Designing a minibinder for an oyster fucolectin

A surface of strands and loops poses a mixed chemical problem: a binder has to cover exposed aromatic and aliphatic side chains while offering hydrogen bonds to the polar groups it takes away from water. Here that surface belongs to the fucolectin tachylectin-4 pentraxin-1 domain-containing protein of Crassostrea gigas, and the binder is a 94-residue miniprotein. All structures and binding outcomes below are computed predictions, with no measurements behind them.

Target sequence: MYKSFAIATCSKYVTVAYKRTTVLSGTLDSNHSSSLAVDGVTLCPQNSNLVAVSNWSPVPWLMIQLDTTYYIEKVVIYAGDGVYASQANDIEIAIDVYKYLCGGLYPGPTAGNDVILFMCPPGSRGSSVTIQKIASGYVYLGICEVEVYGF

Starting binder: EEEFIDLEEILKKYREIKEELKGVNIDVEEVIKRLKRSMKKKGVKNPNKVRIRFYKDKNGELDVKIIPPPSVIPLTNEEHDILVKILKKIKEEQ

Structure prediction before any mutation:
């Protein structure tokens, strides 16, 4: 069976998360709002106002509300640099209200500006994506950018 | 290791140990009721159960995380901490 390679390369991989509505479970401050996770900036230096960061809490999460329902294939997480890097440790990716999990819990350790790929189960049809941090004690969740790929 | 616990188990343990918890200004019965209501409103498959996860902290001591689904009305830090104390008592008796 021959696949049309040209069709696959002409399919533009454009994240469906760009500038979508986002919600943090709680926000660190006005310089680290949830919308920074979908603003298209994938490199976030230490001490930059480019990272979405939760408040200090036991189970922080970031939700992206998509414009419609997609078959979601993968989610790509861009971590920040410096102290922001470890804020992307211990994360789990869910489609809708835990209807699908894309991979398992990612423990880290996350290096600065790491790019982390989460493959979703076949047929992961949904309209929201949530990143949740699940670790011992109180933590921050910090995400430089989230890309969501689906059709 | 993922685990789910029945919220009624937490309530039962709370009622057994609530005298040990005097001085805590948290209505645990109301917290559990609110959590069930919120999960049910958000369409959680089994709103009587909540995800928990056990850890060993840096000192080797037992730690526990109670993990409601995202979008459920969050527990405050104090509410989370009191539920963790109760969960630790349940684990110690197992």
């Amino acid at each position: 069976m021959y696949k049309s390679f040209a069709i696959a390369t002409c399919s533009k991989y454009v994240t469906v998360a760009y500038k979508r509505t986002t919600v943090l479970s709680g926000t660190l401050d006005s310089n680290h709002s949830s919308s920074l996770a979908v603003d298209g900036v994938t490199l976030c230096p230490q001490n930059s106002n480019l990272v979405a960061v939760s408040n200090w809490s036991p189970v922080p999460w970031l939700m992206i509300q998509l414009d419609t329902t997609y078959y979601i294939e993968k989610v790509v997480i861009y971590a920040g640099d410096g102290v922001y890097a470890s804020q992307a440790n211990d994360i789990e990716i869910a489609i809708d209200v835990y209807k699908y999990l894309c991979g398992g819990l990612y423990p880290g350790p996350t290096a600065g500006n790491d790019v982390i790929l989460f493959m979703c189960p076949p047929g992961s049809r949904g309209s929201s994506v949530t990143i949740q941090k699940i670790a011992s004690g109180y933590v921050y969740l910090g995400i430089c950018e989230v890309e969501v790929y689906g059709f | 290791e993922e685990e789910f616990i029945d919220l009624e188990e937490i309530l039962k343990k709370y009622r057994e140990i609530k005298e040990e918890l005097k001085g805590v200004n948290i209505d645990v019965e109301e917290v559990i009721k609110r959590l069930k209501r919120s999960m049910k409103k958000k369409g959680v498959k089994n709103p009587n159960k909540v995800r928990i996860r056990f850890y060993k902290d840096k000192n080797g001591e037992l730690d526990v995380k109670i993990i409601p689904p995202p979008s459920v009305i969050p527990l405050t830090n104090e509410e989370h901490d009191i539920l963790v104390k109760i969960l630790k008592k349940i684990k110690e008796e197992q």

Each round makes one or more swaps in the running best, which is initially the starting binder.

Which tag fits the predicted binding of the K65R variant: better, worse or tie? Better. On the binder's third strand, lysine hydrogen-bonds to the target backbone at P58, A135 and G137 and rests against P58, V59 and S136. Arginine keeps only the G137 bond and lies against P58, V59, A135 and G137. Its broad, flat guanidinium group may fit between these target loops well enough to outweigh the lost bonds. K65R is carried forward.

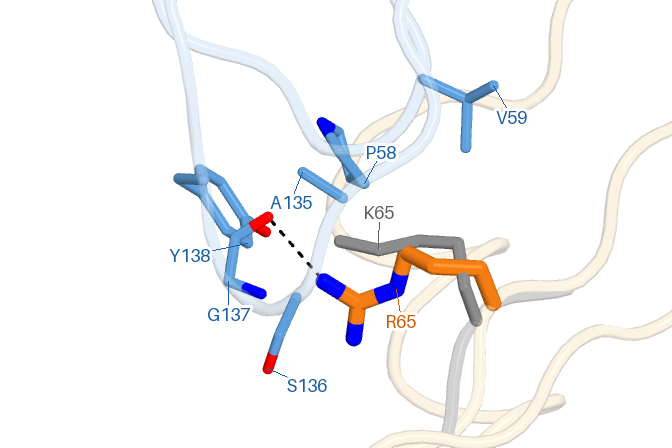
K65R, with the old side chain in gray, the new one in orange, and target residues including P58, V59 and G137 in blue. Throughout, dashed lines are the polar contacts of just the one model drawn; the text counts only contacts that most of the models share.

What is the verdict on I66P+N77D: tighter, looser or the same predicted binding? Much looser. Binder I66, on the third strand, only grazes target V59, while N77, on the third helix, bonds to the backbone of target W56 and contacts S57 and Y138. The variant cannot be placed reliably on the target. Proline could disrupt the strand, and aspartate lacks asparagine's hydrogen-bond donor, so either may be responsible. Neither is kept.

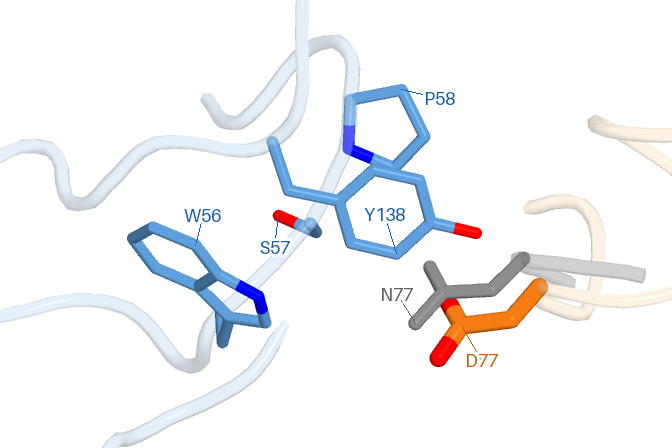
N77D, overlaid on the earlier pose, beside target W56, S57, P58 and Y138.

Does E2Q+P68I+S71G rate as positive, negative or null for predicted affinity? Positive, most likely. All three sit in binder loops. Proline 68 only brushes target Y98 and Q132, whereas isoleucine makes a backbone hydrogen bond to Q132, plausibly because it has the amide hydrogen that proline lacks. Binder Q2 gains a faint touch on target L101, and position 71 shifts its light contacts from target M63 and V97 to W61 and M63.

Elsewhere, binder N77 gains a backbone bond to target Y138, while binder P69 leaves target V97 and Y98, and binder P70 loses its backbone bond to target W61. No swap can be credited alone, and all three join the running best.

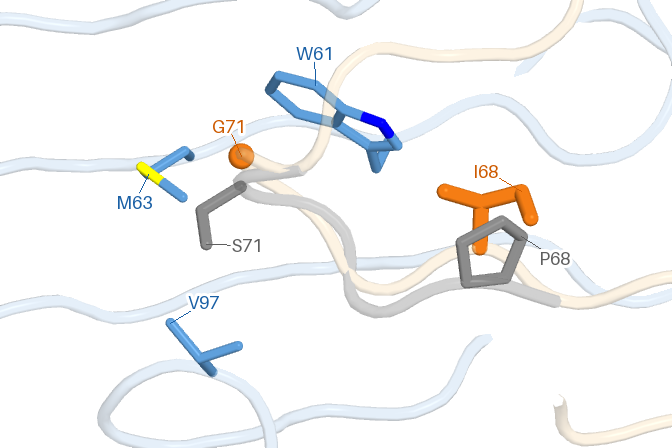
P68I+S71G with target W61, M63 and V97.

In what direction, if any, would K42R+N77G move modelled binding? Downward. Position 42, on the binder's second helix, trades a glancing contact with target V97 for one with M63. Glycine 77 retains the backbone bond to target Y138 but loses asparagine's packing against it. That loss, or glycine's tendency to loosen helices, may outweigh new contacts from binder I67 to target V59 and binder P69 to target Y98. The pair is dropped.

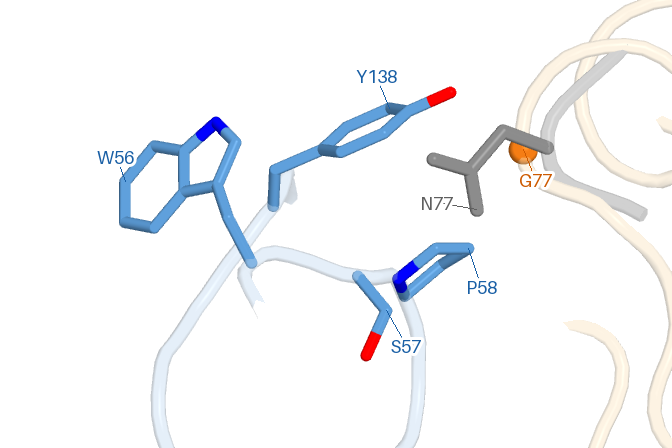
N77G with target W56, S57, P58 and Y138.

Is complex formation predicted to be favoured or disfavoured by Y55W+P70E+D81E? Strongly disfavoured. In the running best, second-strand Y55 bonds to the backbone of target I134, loop residue P70 nestles against target W61, Y98, T130 and Q132, and third-helix D81 bonds to target Y138. No dependable complex emerges for the variant. A charge on that partly aromatic patch could be costly, though the other swaps also alter hydrogen-bonding groups. The running best stands.

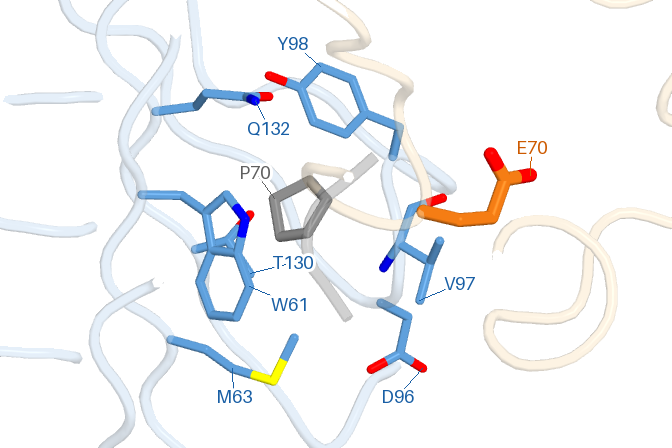
P70E, overlaid on the earlier pose, near target W61, Y98, T130 and Q132.

If V44Y+D57E+R65Q were made, would you expect a stronger or weaker binder? Far weaker, by prediction. In a binder loop, Y44 makes fuller contact with target V97 than valine does, while second-strand E57 loses a light touch on target S136. Glutamine 65 contacts target I134 and bonds to the A135 backbone, but gives up arginine's reach across both loops. Binder Y55 and D63 also lose their bonds to target I134 and S136, respectively. This suggests that arginine supports its neighbours, although its effect is not isolated here. All three are discarded.

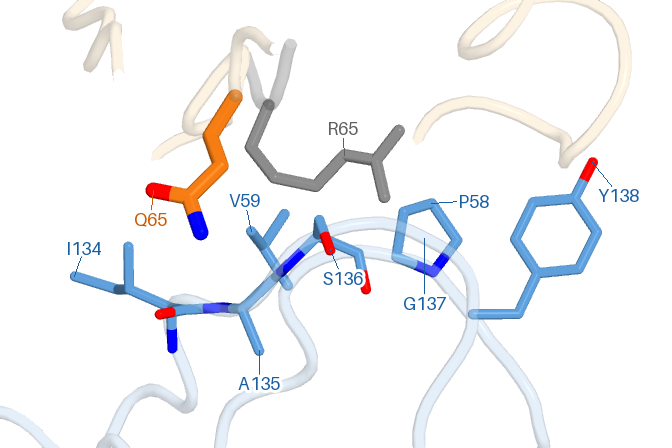
R65Q with target P58, V59 and I134 through Y138.

Would you tag the I67F variant better, worse or a tie in predicted binding? Far worse. Isoleucine on the binder's third strand meets target I134, and with phenylalanine the binding arrangement becomes uncertain. Both are hydrophobic, so shape is the likely issue: a rigid ring may not fit where the smaller, branched chain does. Isoleucine stays.

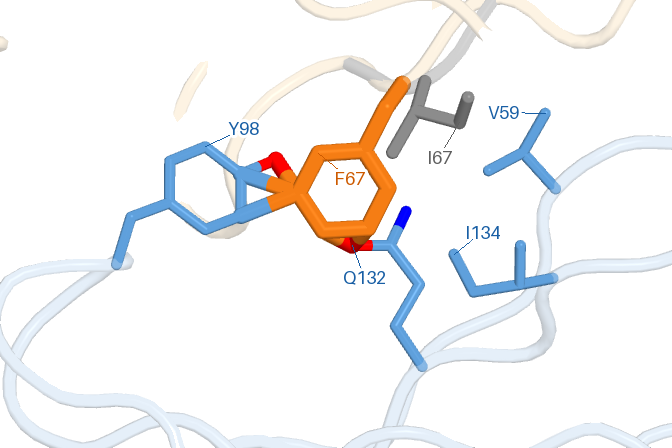
I67F with target V59, Y98, Q132 and I134.

Is modelled binding tighter, looser or the same with D57I+I68V? Tighter. Second-strand position 57 still only skims target S136, and loop position 68 keeps its backbone bond to target Q132, as either side chain allows. Binder N77 exchanges its bond to target Y138 for one to the W56 backbone. These small shifts do not explain the gain. Both swaps enter the running best.

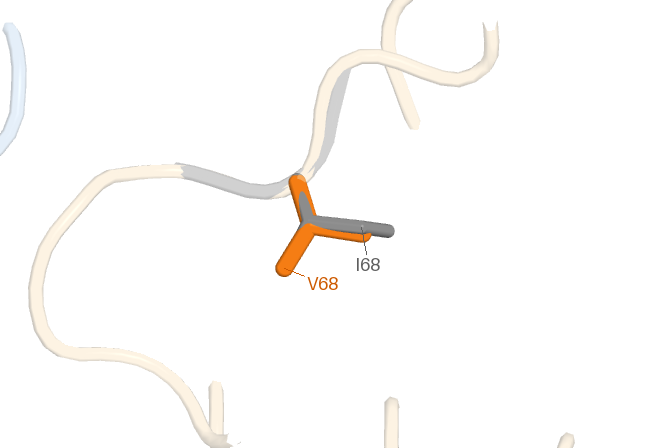
I68V, with no target residue near enough to be drawn.

How does R65A+P70D+D81N rate for computed affinity: positive, negative or null? Strongly negative, most likely. Alanine removes most of the side chain that spans target P58, V59 and A135 through G137. Aspartate 70 puts a charge where proline meets the target's aromatics, and asparagine 81 neutralises a partner of target Y138. Without a credible bound model, the damage cannot be apportioned. None is retained.

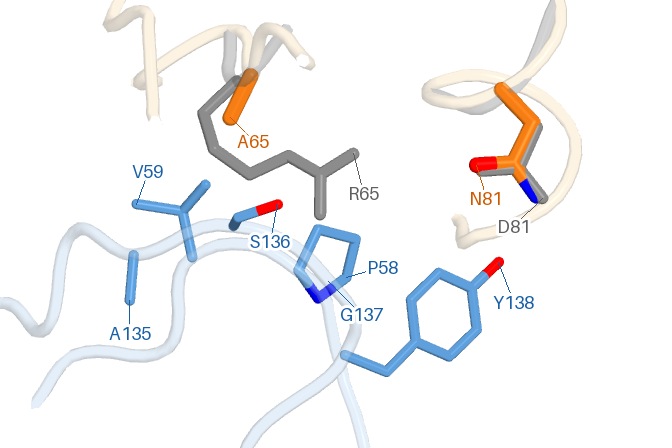
R65A+D81N, overlaid on the earlier pose, with target P58, V59 and A135 through Y138.

Which way, if at all, would Y55S move predicted binding? Sharply downward. The binder's tyrosine lies along target A135 and S136 and bonds to the I134 backbone, whereas serine holds no lasting contact. It too has a hydroxyl, but apparently lacks the reach. Binder D63 also loses its bond to target G137, and binder R65 leaves target P58 and V59 and bonds to the I134 backbone. New contacts from binder Q2 and R51 to target L101 and Y98 do not compensate, so tyrosine remains.

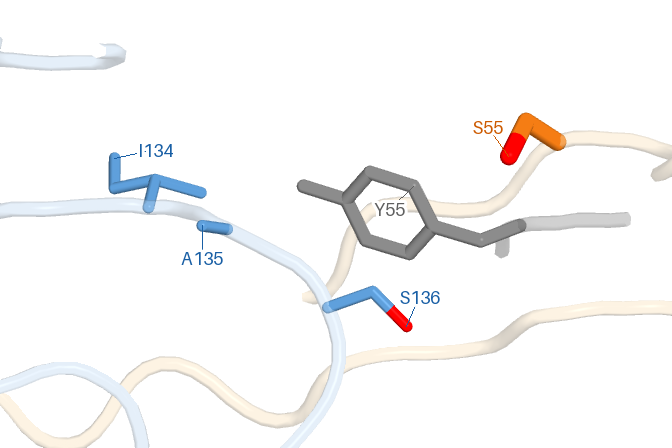
Y55S with target I134, A135 and S136.

Does Y55F+P70N+P74Q favour or disfavour the modelled complex? It heavily disfavours it. Phenylalanine lacks the hydroxyl with which binder Y55 can reach the target backbone, and asparagine replaces the compact P70 ring with a polar amide. Binder P74, in a loop, has only marginal contact with target S25 and W61, but losing two prolines may slacken the chain. The variant has no trustworthy placement to check these ideas against, and it is set aside.

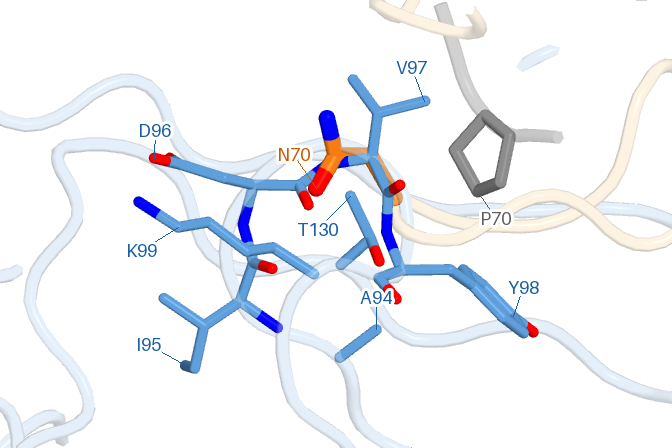
P70N, overlaid on the earlier pose, near target V97, Y98 and T130.

Would H80W give a stronger or weaker binder? A much weaker one is predicted. Histidine on the binder's third helix leans on target P58, and with tryptophan no convincing complex is found. Aromatic rings often stack well on proline, but the larger indole may simply have too little room here. Histidine is retained.

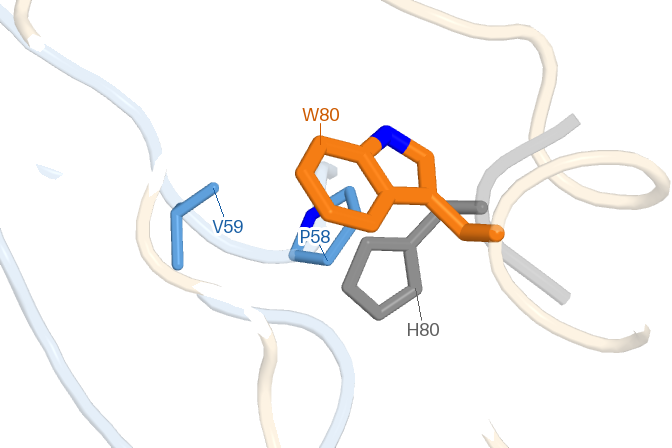
H80W with target P58 and V59.

Is the R65L+I67V+P70Q variant predicted to be better, worse or a tie? Much worse. Leucine cannot make arginine's side-chain hydrogen bond to target G137, valine shortens the group touching target V59 and I134, and glutamine brings a flexible polar chain to target W61 and Y98. Any of these might contribute, as the new contacts cannot be established. The running best is unchanged.

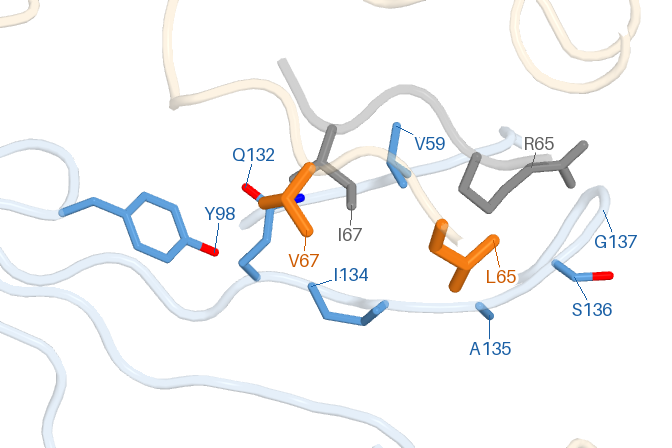
R65L+I67V with target residues including V59, I134 and G137.

What verdict suits D63N+H80N: tighter, looser or the same? Far looser, in the prediction. Third-strand D63 hydrogen-bonds to target S136 and the G137 backbone, while binder H80 covers target P58. The variant settles into no reliable position. Turning an acceptor oxygen into a donor group could upset the first pairing, and removing the histidine ring could weaken the second. Both swaps are left behind.

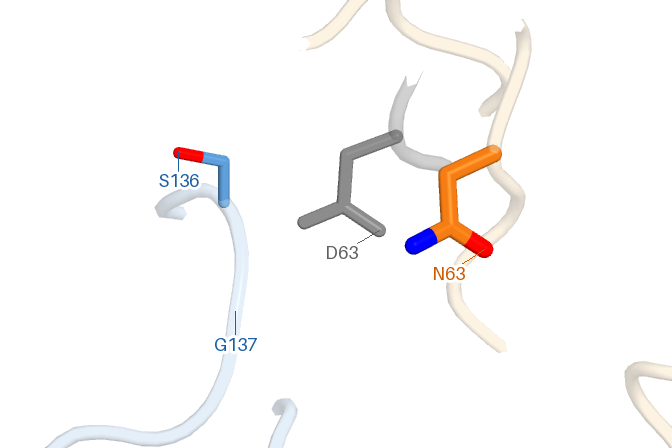
D63N with target S136 and G137.

Would you rate R51N+D63L+I66W positive, negative or null for expected affinity? Very negative, most likely. Second-strand R51 forms a salt bridge with target E92 that neutral asparagine cannot reproduce. Leucine 63 has no polar group for target S136 and G137, and tryptophan 66 adds bulk where isoleucine hardly meets target V59. The bound geometry is unresolved, the cause remains open, and the swaps are not adopted.

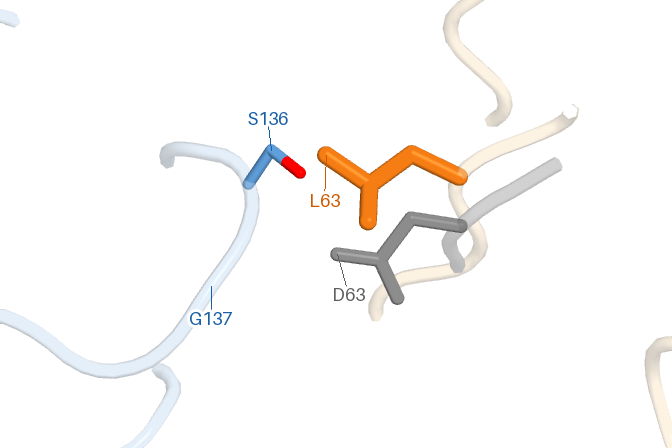
D63L, overlaid on the earlier pose, with target S136 and G137.

The best design overall carries E2Q+D57I+K65R+P68V+S71G relative to the start. It is predicted to bind far better, with a confidently modelled interface.

Final binder: EQEFIDLEEILKKYREIKEELKGVNIDVEEVIKRLKRSMKKKGVKNPNKVRIRFYKIKNGELDVRIIVPPGVIPLTNEEHDILVKILKKIKEEQ

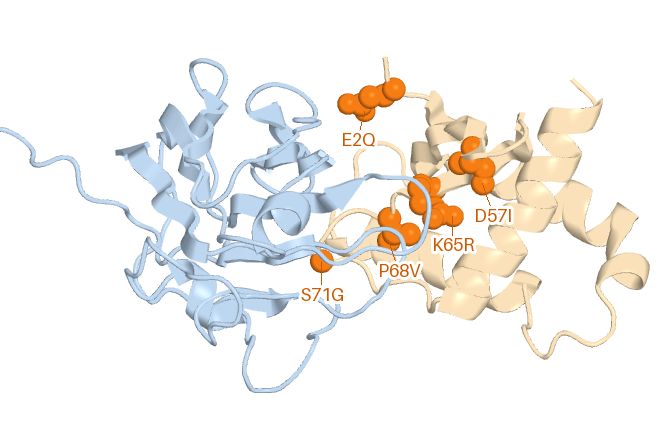
The final complex, with the target in pale blue, the binder in pale orange and side chains that differ from the start as orange spheres.

The predictions favour a binder that grips the target's I134 to G137 stretch with a long, hydroxyl-bearing aromatic at 55, a short carboxylate at 63, an arginine at 65 that also reaches target P58 and V59, and a branched aliphatic at 67. They also favour a free backbone amide at binder 68 for target Q132, and proline at 70 against target W61 and Y98. Around these, binder N77 and D81 offer polar groups near target Y138, binder H80 sets a small ring on target P58, and binder R51 pairs with target E92.

The evidence is clearest at binder positions 55, 65, 67 and 80, where swaps are made alone. It argues against shortening Y55 to serine or putting larger aromatics at 67 and 80. The combined swaps suggest, less directly, avoiding polar or charged replacements for P70 and keeping the hydrogen-bonding side chains at 63, 77 and 81.